Side-chain replacements in a minibinder against a Pseudomonas DUF3892 domain-containing protein

Target sequence: MYIQRIRVSKQTGNIVYVAAYEPGSDTFYWVHRGFIAQLINQGVPFNTRYKKGENWVTGARVEVYEGDFLRTVANGTERDNLESLPTEKV

Starting 90-residue binder: MEEEEEEEEEEEEEEEEEDEDEEFFLLQNMARLAVALMRQALRRGNTALAQRIFNLFYQFFKSNSKKYGKNRRRAFRLFRKVLQLLRSAQ

Predicted complex (target, then binder):
């Protein structure tokens, strides 16, 4: 699964929703952060994905920290990070 | 002045209806993701994972049940559809 966009709280700045993307498809779902965290804990793999020019690039693995927050595993580039994804404030 | 008060009340009602529609839209997205992942697990013979994914969806559905307002019946219908997927695979 891929995360390509995020929605953050105006009040807290924390990620609330992510756009979860099926591999090999343009289909995506806006989903609560906490649900994604629980899916990762069940062994469902998530990576970020972002555009570089006209091409999609698979980004870092997403992991759960401090209960139900999401972060990317460090792998060398800033563009892989969740906070570098296109963001809406809610 | 009373026109301003009526407009504020209409805006408040519209915001509540928009919030209820937003919450139901997010529930639909979460249900579609859960179904996709449950089907993937079942295709791999991993019924236990499909059950765990359903339980995660159920916990989020239950925790947000008060937010659906006018969409409550539609939300329960959607929940029953996800449950039926699990039952039909047993």

The site combined target strand residues, including M1, Y29, W30, V31 and H32, with a helix bearing F35, Q38, L39 and Q42 and the loop residues E22 and V44. The binder met it with two helices, chiefly through positions 26 to 37 of the first and 52 to 57 of the second. All structures and effects on binding here were computed, not measured. Each mutant was made from and compared with the baseline, the best design up to that point.

The first mutant changed R to Y at position 52 and L to W at 56, in the second helix. R52 had hydrogen-bonded to target Q42, and L56 had rested on target F35, Q38 and L39. Predicted affinity decreased sharply. The model could not place this binder reliably, so crowding by the rings was only a guess.

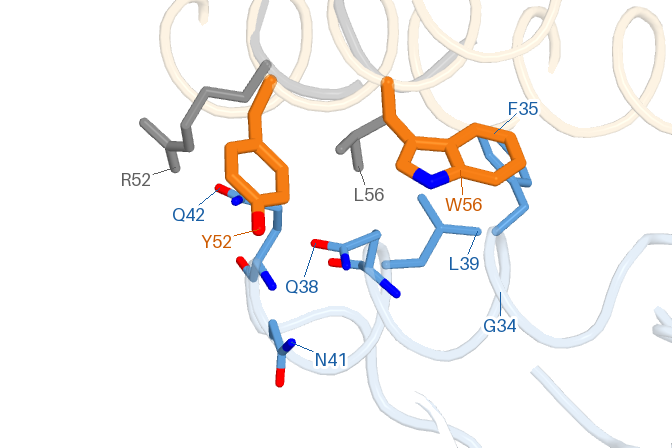
L to W at 56 and R to Y at 52, overlaid on the baseline pose, with old side chains gray, new ones orange and target residues, including F35, Q38, L39 and Q42, blue. These views use one predicted model apiece and draw its polar contacts as dashes; the text follows the consensus of the predictions, so the two can differ.

Next came L to N at position 37, which had touched target M1, L39 and V44, and R to K at 52, the partner of target Q42. By the model, binding became less likely. N37 reached only V44, and K52 touched Q42 without a hydrogen bond. A small polar amide probably suited the hydrophobic patch poorly.

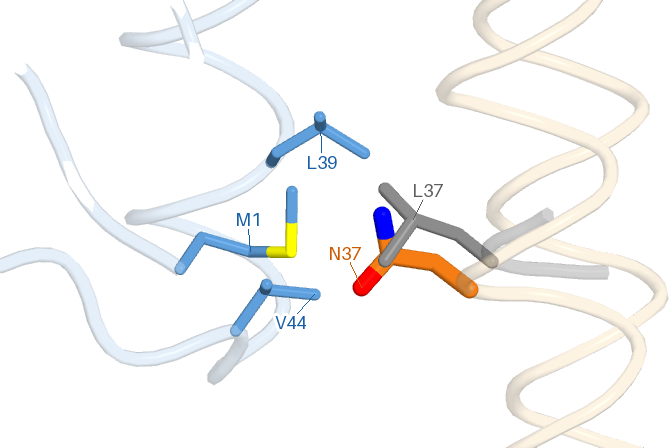
L to N at 37, with target M1, L39 and V44.

L to M at position 37 and L to K at 56 replaced two leucines that had met target L39. A large decrease in predicted affinity followed. K56 hydrogen-bonded to target Q38 but left F35, and neither new residue reached L39. The polar bond apparently could not repay the lost hydrophobic cover.

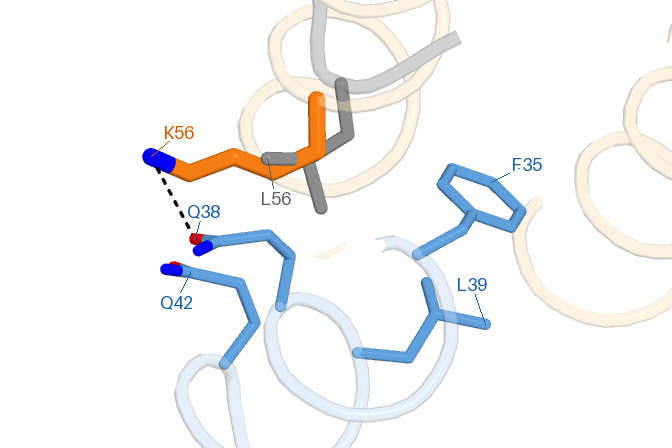
L to K at 56, with target F35, Q38, L39 and Q42.

Another mutant altered neighbours of target L39 through L to H at position 37 and I to L at 53. Predicted affinity held about level. H37 kept target M1 and V44, while L53 shifted to target Q42. New contacts from binder L26 and F60 to target H32 may have offset the losses at L39.

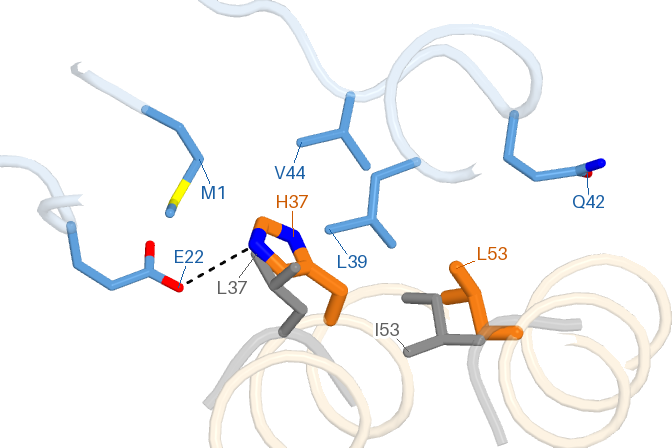
L to H at 37 and I to L at 53, with target M1, L39, Q42 and V44.

A to L at position 36 was paired with L to I at 56. The alanine had only grazed target E22 and Y29, while L56 had lain against target F35, Q38 and L39. Predicted affinity increased, and this mutant became the baseline. L36 settled against target E22, and I56 added target Q42 to the old contacts. Both plausibly improved the fit, though neither was tested alone.

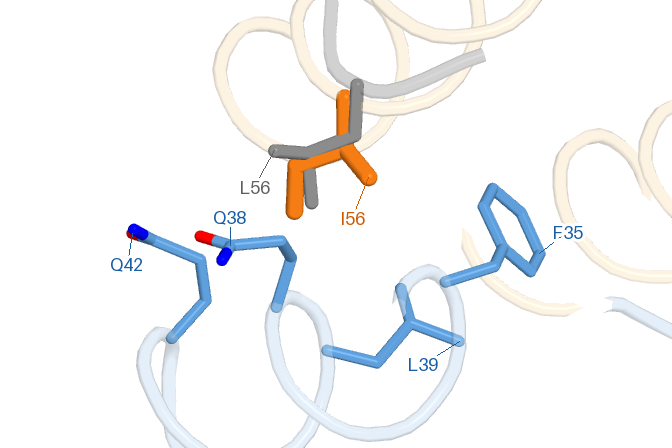
L to I at 56, with target F35, Q38, L39 and Q42.

On that baseline came R to E at position 32, which had leaned on target Y29, and L to I at 49, which had brushed target Q42 from the second helix. The model found binding about as likely. E32 still met Y29, and I49 had no lasting contact. The sign of the charge at 32 seemed unimportant.

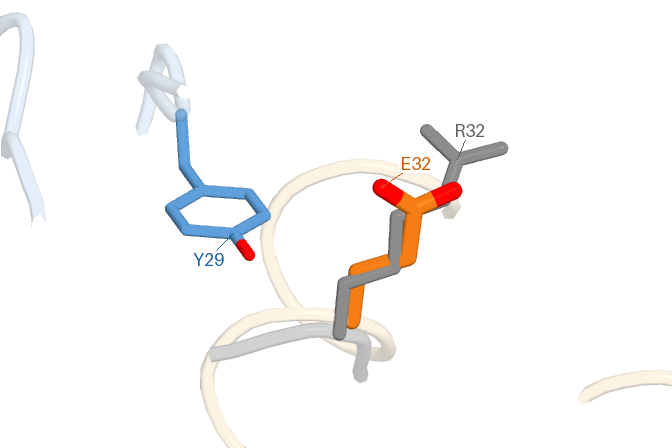
R to E at 32, with target Y29.

In the second helix, I to S at position 53 accompanied F to L at 60. I53 had touched target L39, and F60 had spanned target H32, G34 and F35. This mutant was far less likely to bind, by the model. S53 lost its contact and L60 retained only F35, suggesting that the smaller side chains left the surface poorly covered.

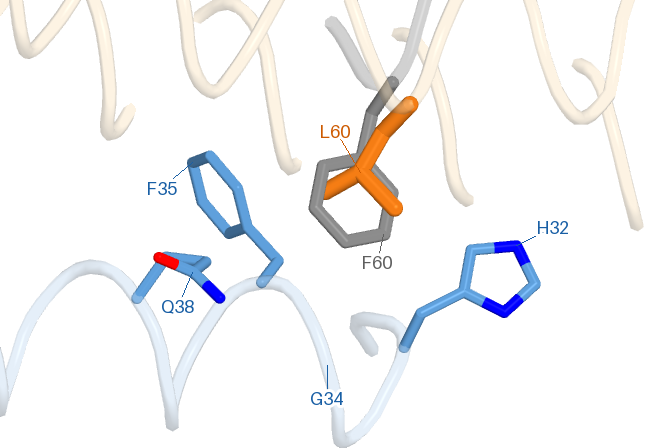
F to L at 60, with target H32, G34 and F35.

E to L at position 23, a first-helix residue barely reaching target Y17 and H32, was combined with R to Y at 52, opposite target Q42. Predicted affinity fell steeply. L23 made no stable contact, and Y52 lay against target Q38 and Q42 without the hydrogen bond. Both mutants with Y52 had fared badly, hinting that a rigid ring fitted this polar edge poorly.

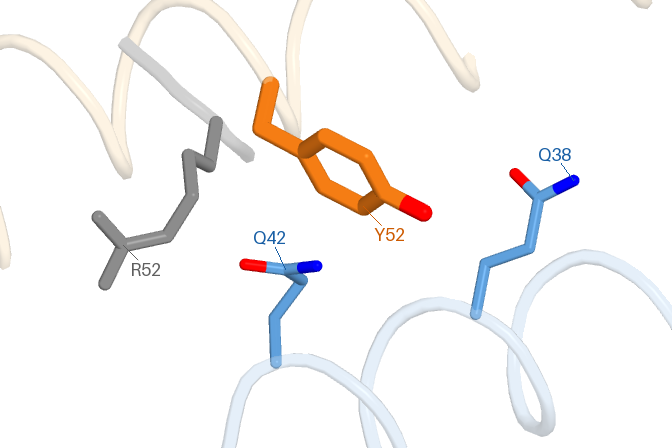
R to Y at 52, with target Q38 and Q42.

The next replacements were R to I at position 32, beside target Y29, and L to M at 33, which had sat among target M1, Y29, F35 and L39. Predicted affinity was essentially unchanged. I32 kept Y29, while M33 traded M1 and L39 for target A20, V31, I36 and F46. A flexible hydrophobic chain seemed an adequate substitute there.

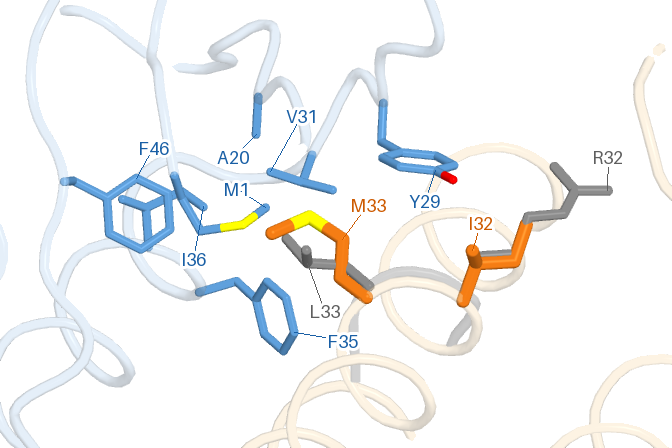
L to M at 33 and R to I at 32, with target A20, Y29, V31, F35, I36 and F46.

N to Y at position 29 came with F to P at 57. Binder N29 had touched target Y29 and hydrogen-bonded to the backbone of target W30, while F57 had only skimmed target F35. Modelled affinity decreased. The new tyrosine met target Y29 and W30 without that bond, and P57 touched F35. Proline may have strained the second helix, though the two effects were not separated.

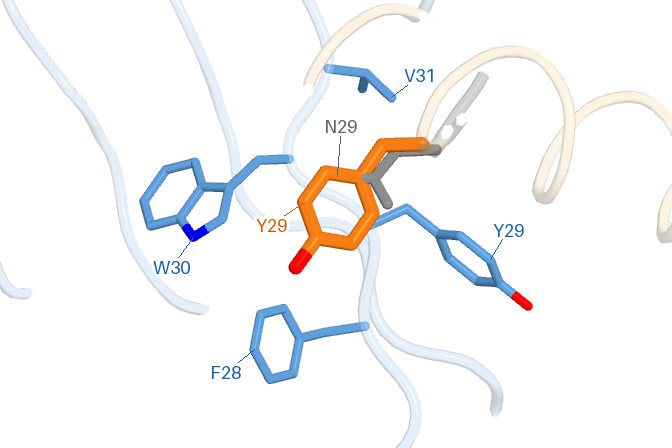
N to Y at binder position 29, with target Y29 and W30.

Another mutant carried A to E at position 34, at the fringe of target F35, and I to V at 53, against target L39. It was less likely to bind, by the model. Contacts at both positions persisted and did not explain the result. A charge near F35 or valine's shorter reach might have contributed.

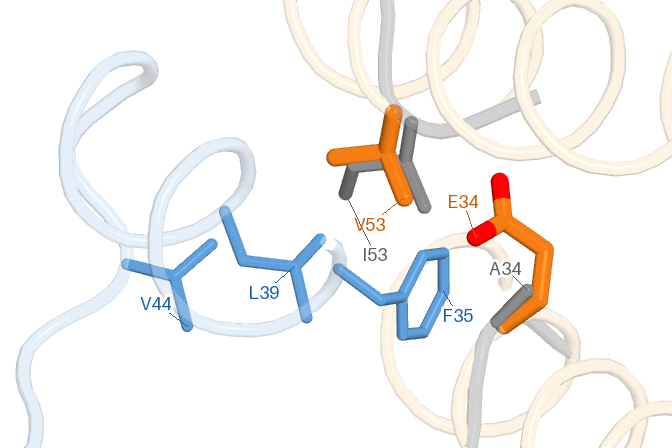
I to V at 53 and A to E at 34, with target F35, L39 and V44.

N to M at position 29 replaced the partner of the target W30 backbone, and N to R at 64 altered a second-helix residue grazing target H32. Predicted affinity stayed about the same. M29 touched only target Y29, and R64 remained marginal. The backbone hydrogen bond therefore looked dispensable.

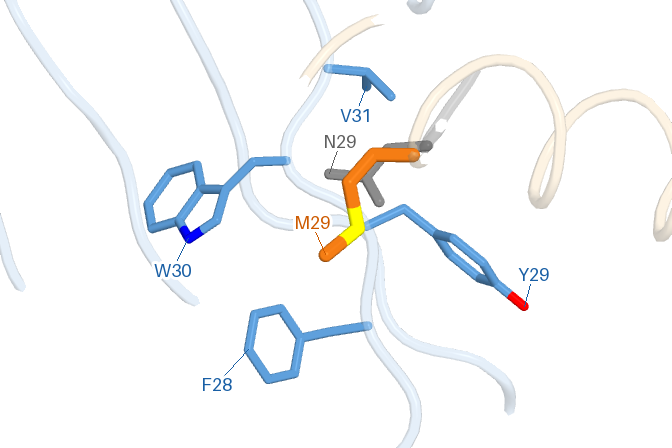
N to M at binder position 29, with target Y29 and W30.

L to Q at position 33 and L to Y at 37 changed leucines that had shared target M1 and L39. Predicted affinity dropped greatly. Y37 preserved its position's contacts, but Q33 held only target F35, and binder I53 and I56 both slipped off L39. A polar group in the hydrophobic centre, a wedging ring, or both could have been responsible.

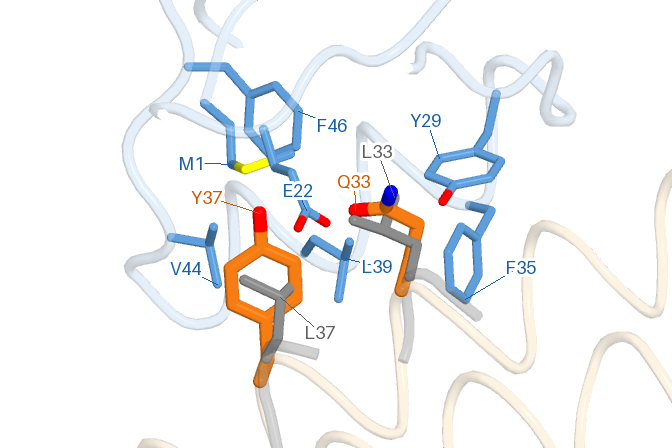
L to Q at 33 and L to Y at 37, with target M1, Y29, F35, L39 and V44.

The same leucines over target M1 and L39 were then changed by L to M at position 33 and L to G at 37. The model made binding much less likely. M33 met target M1, A20, Y29 and V31, while G37 had no steady partner. Since M33 had been tolerated earlier, the missing side chain at 37 was the likelier cause.

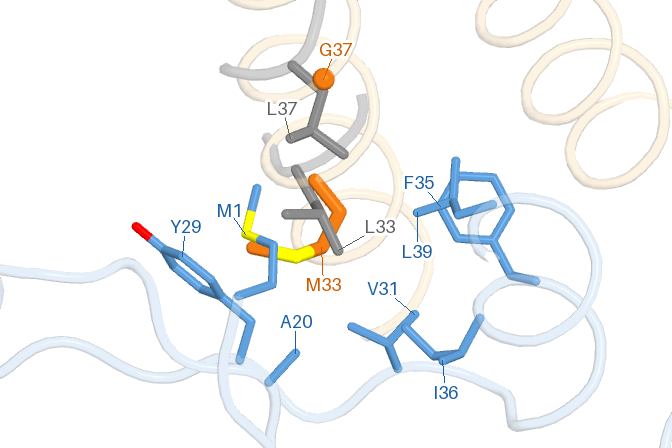
L to M at 33 and L to G at 37, with target M1, A20, Y29, V31 and L39.

E to A at position 23, on the margin of target Y17 and H32, was joined by R to A at 52, which had bonded to target Q42. Little changed in predicted affinity. A23 had no firm contact, and A52 still touched Q42, suggesting that neither arginine's charge nor its hydrogen bond was essential.

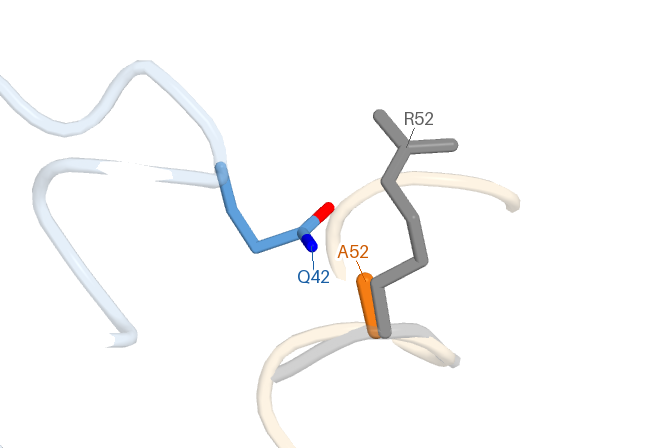
R to A at 52, with target Q42.

A to M at position 50, a second-helix site without a target partner, accompanied R to Q at 52, facing target Q42. Binding remained about as likely, by the model. M50 stayed out of contact, and Q52 kept the hydrogen bond, so a neutral amide apparently served as well as arginine.

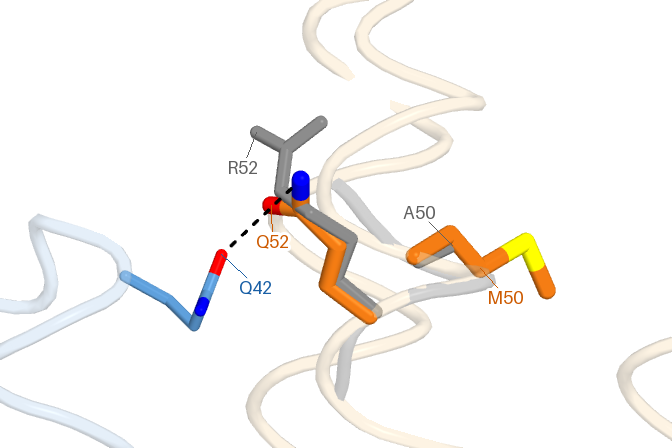
R to Q at 52 and A to M at 50, with target Q42.

In the first helix, E to G at position 9 came with R to G at 32. E9 had lacked a steady target contact, and R32 had rested on target Y29. Predicted affinity increased, and both replacements were kept. G9 remained unengaged and G32 barely reached Y29, while binder L33 took over target V31 from L26 and M30. Removing the arginine may have let the helix settle differently, but the contacts gave no clear explanation and neither replacement was isolated.

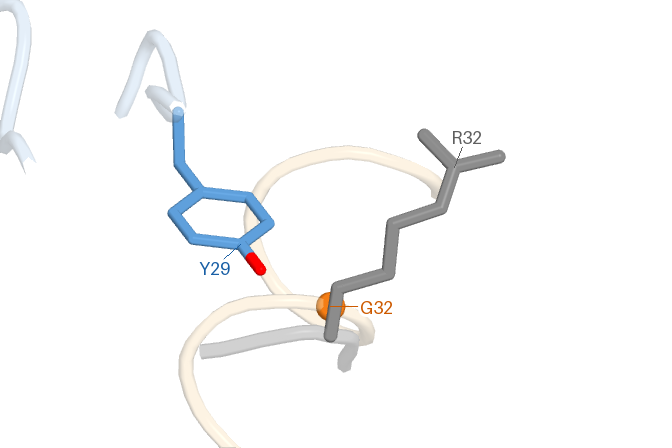
R to G at 32, with target Y29.

That mutant was the best overall, with predicted affinity far above the start. It carried E to G at position 9, R to G at 32, A to L at 36 and L to I at 56.

Final sequence: MEEEEEEEGEEEEEEEEEDEDEEFFLLQNMAGLAVLLMRQALRRGNTALAQRIFNIFYQFFKSNSKKYGKNRRRAFRLFRKVLQLLRSAQ

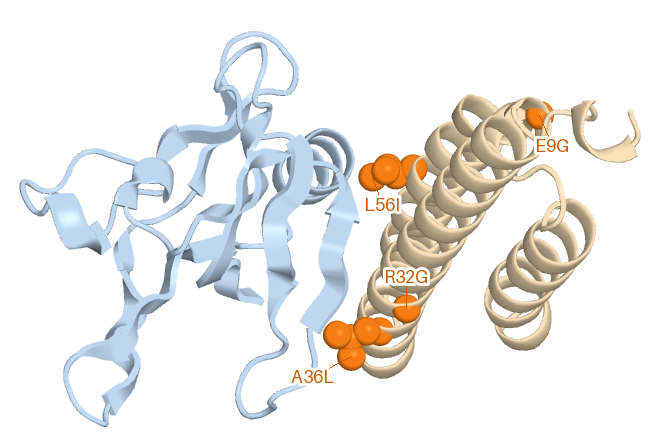
The final complex, with the target pale blue, the binder pale orange and the replaced side chains as orange spheres.

The predictions favored a hydrophobic binder face around target F35 and L39: leucine or methionine at 33, leucine at 37, isoleucine at 53 and 56, and phenylalanine at 60. Binder F25, L26 and N29 covered target W30, M30 met target F35, and binder E22 formed a salt bridge with target R7. Leucine at 36 and glycine at 32 each belonged to a favorable pair, while 52 tolerated alanine or glutamine. Judging from paired replacements, the model argued against glutamine at 33, glycine or asparagine at 37, smaller residues at 53 or 60, charge at 34 or 56, bulky rings at 52 or 56, and proline at 57.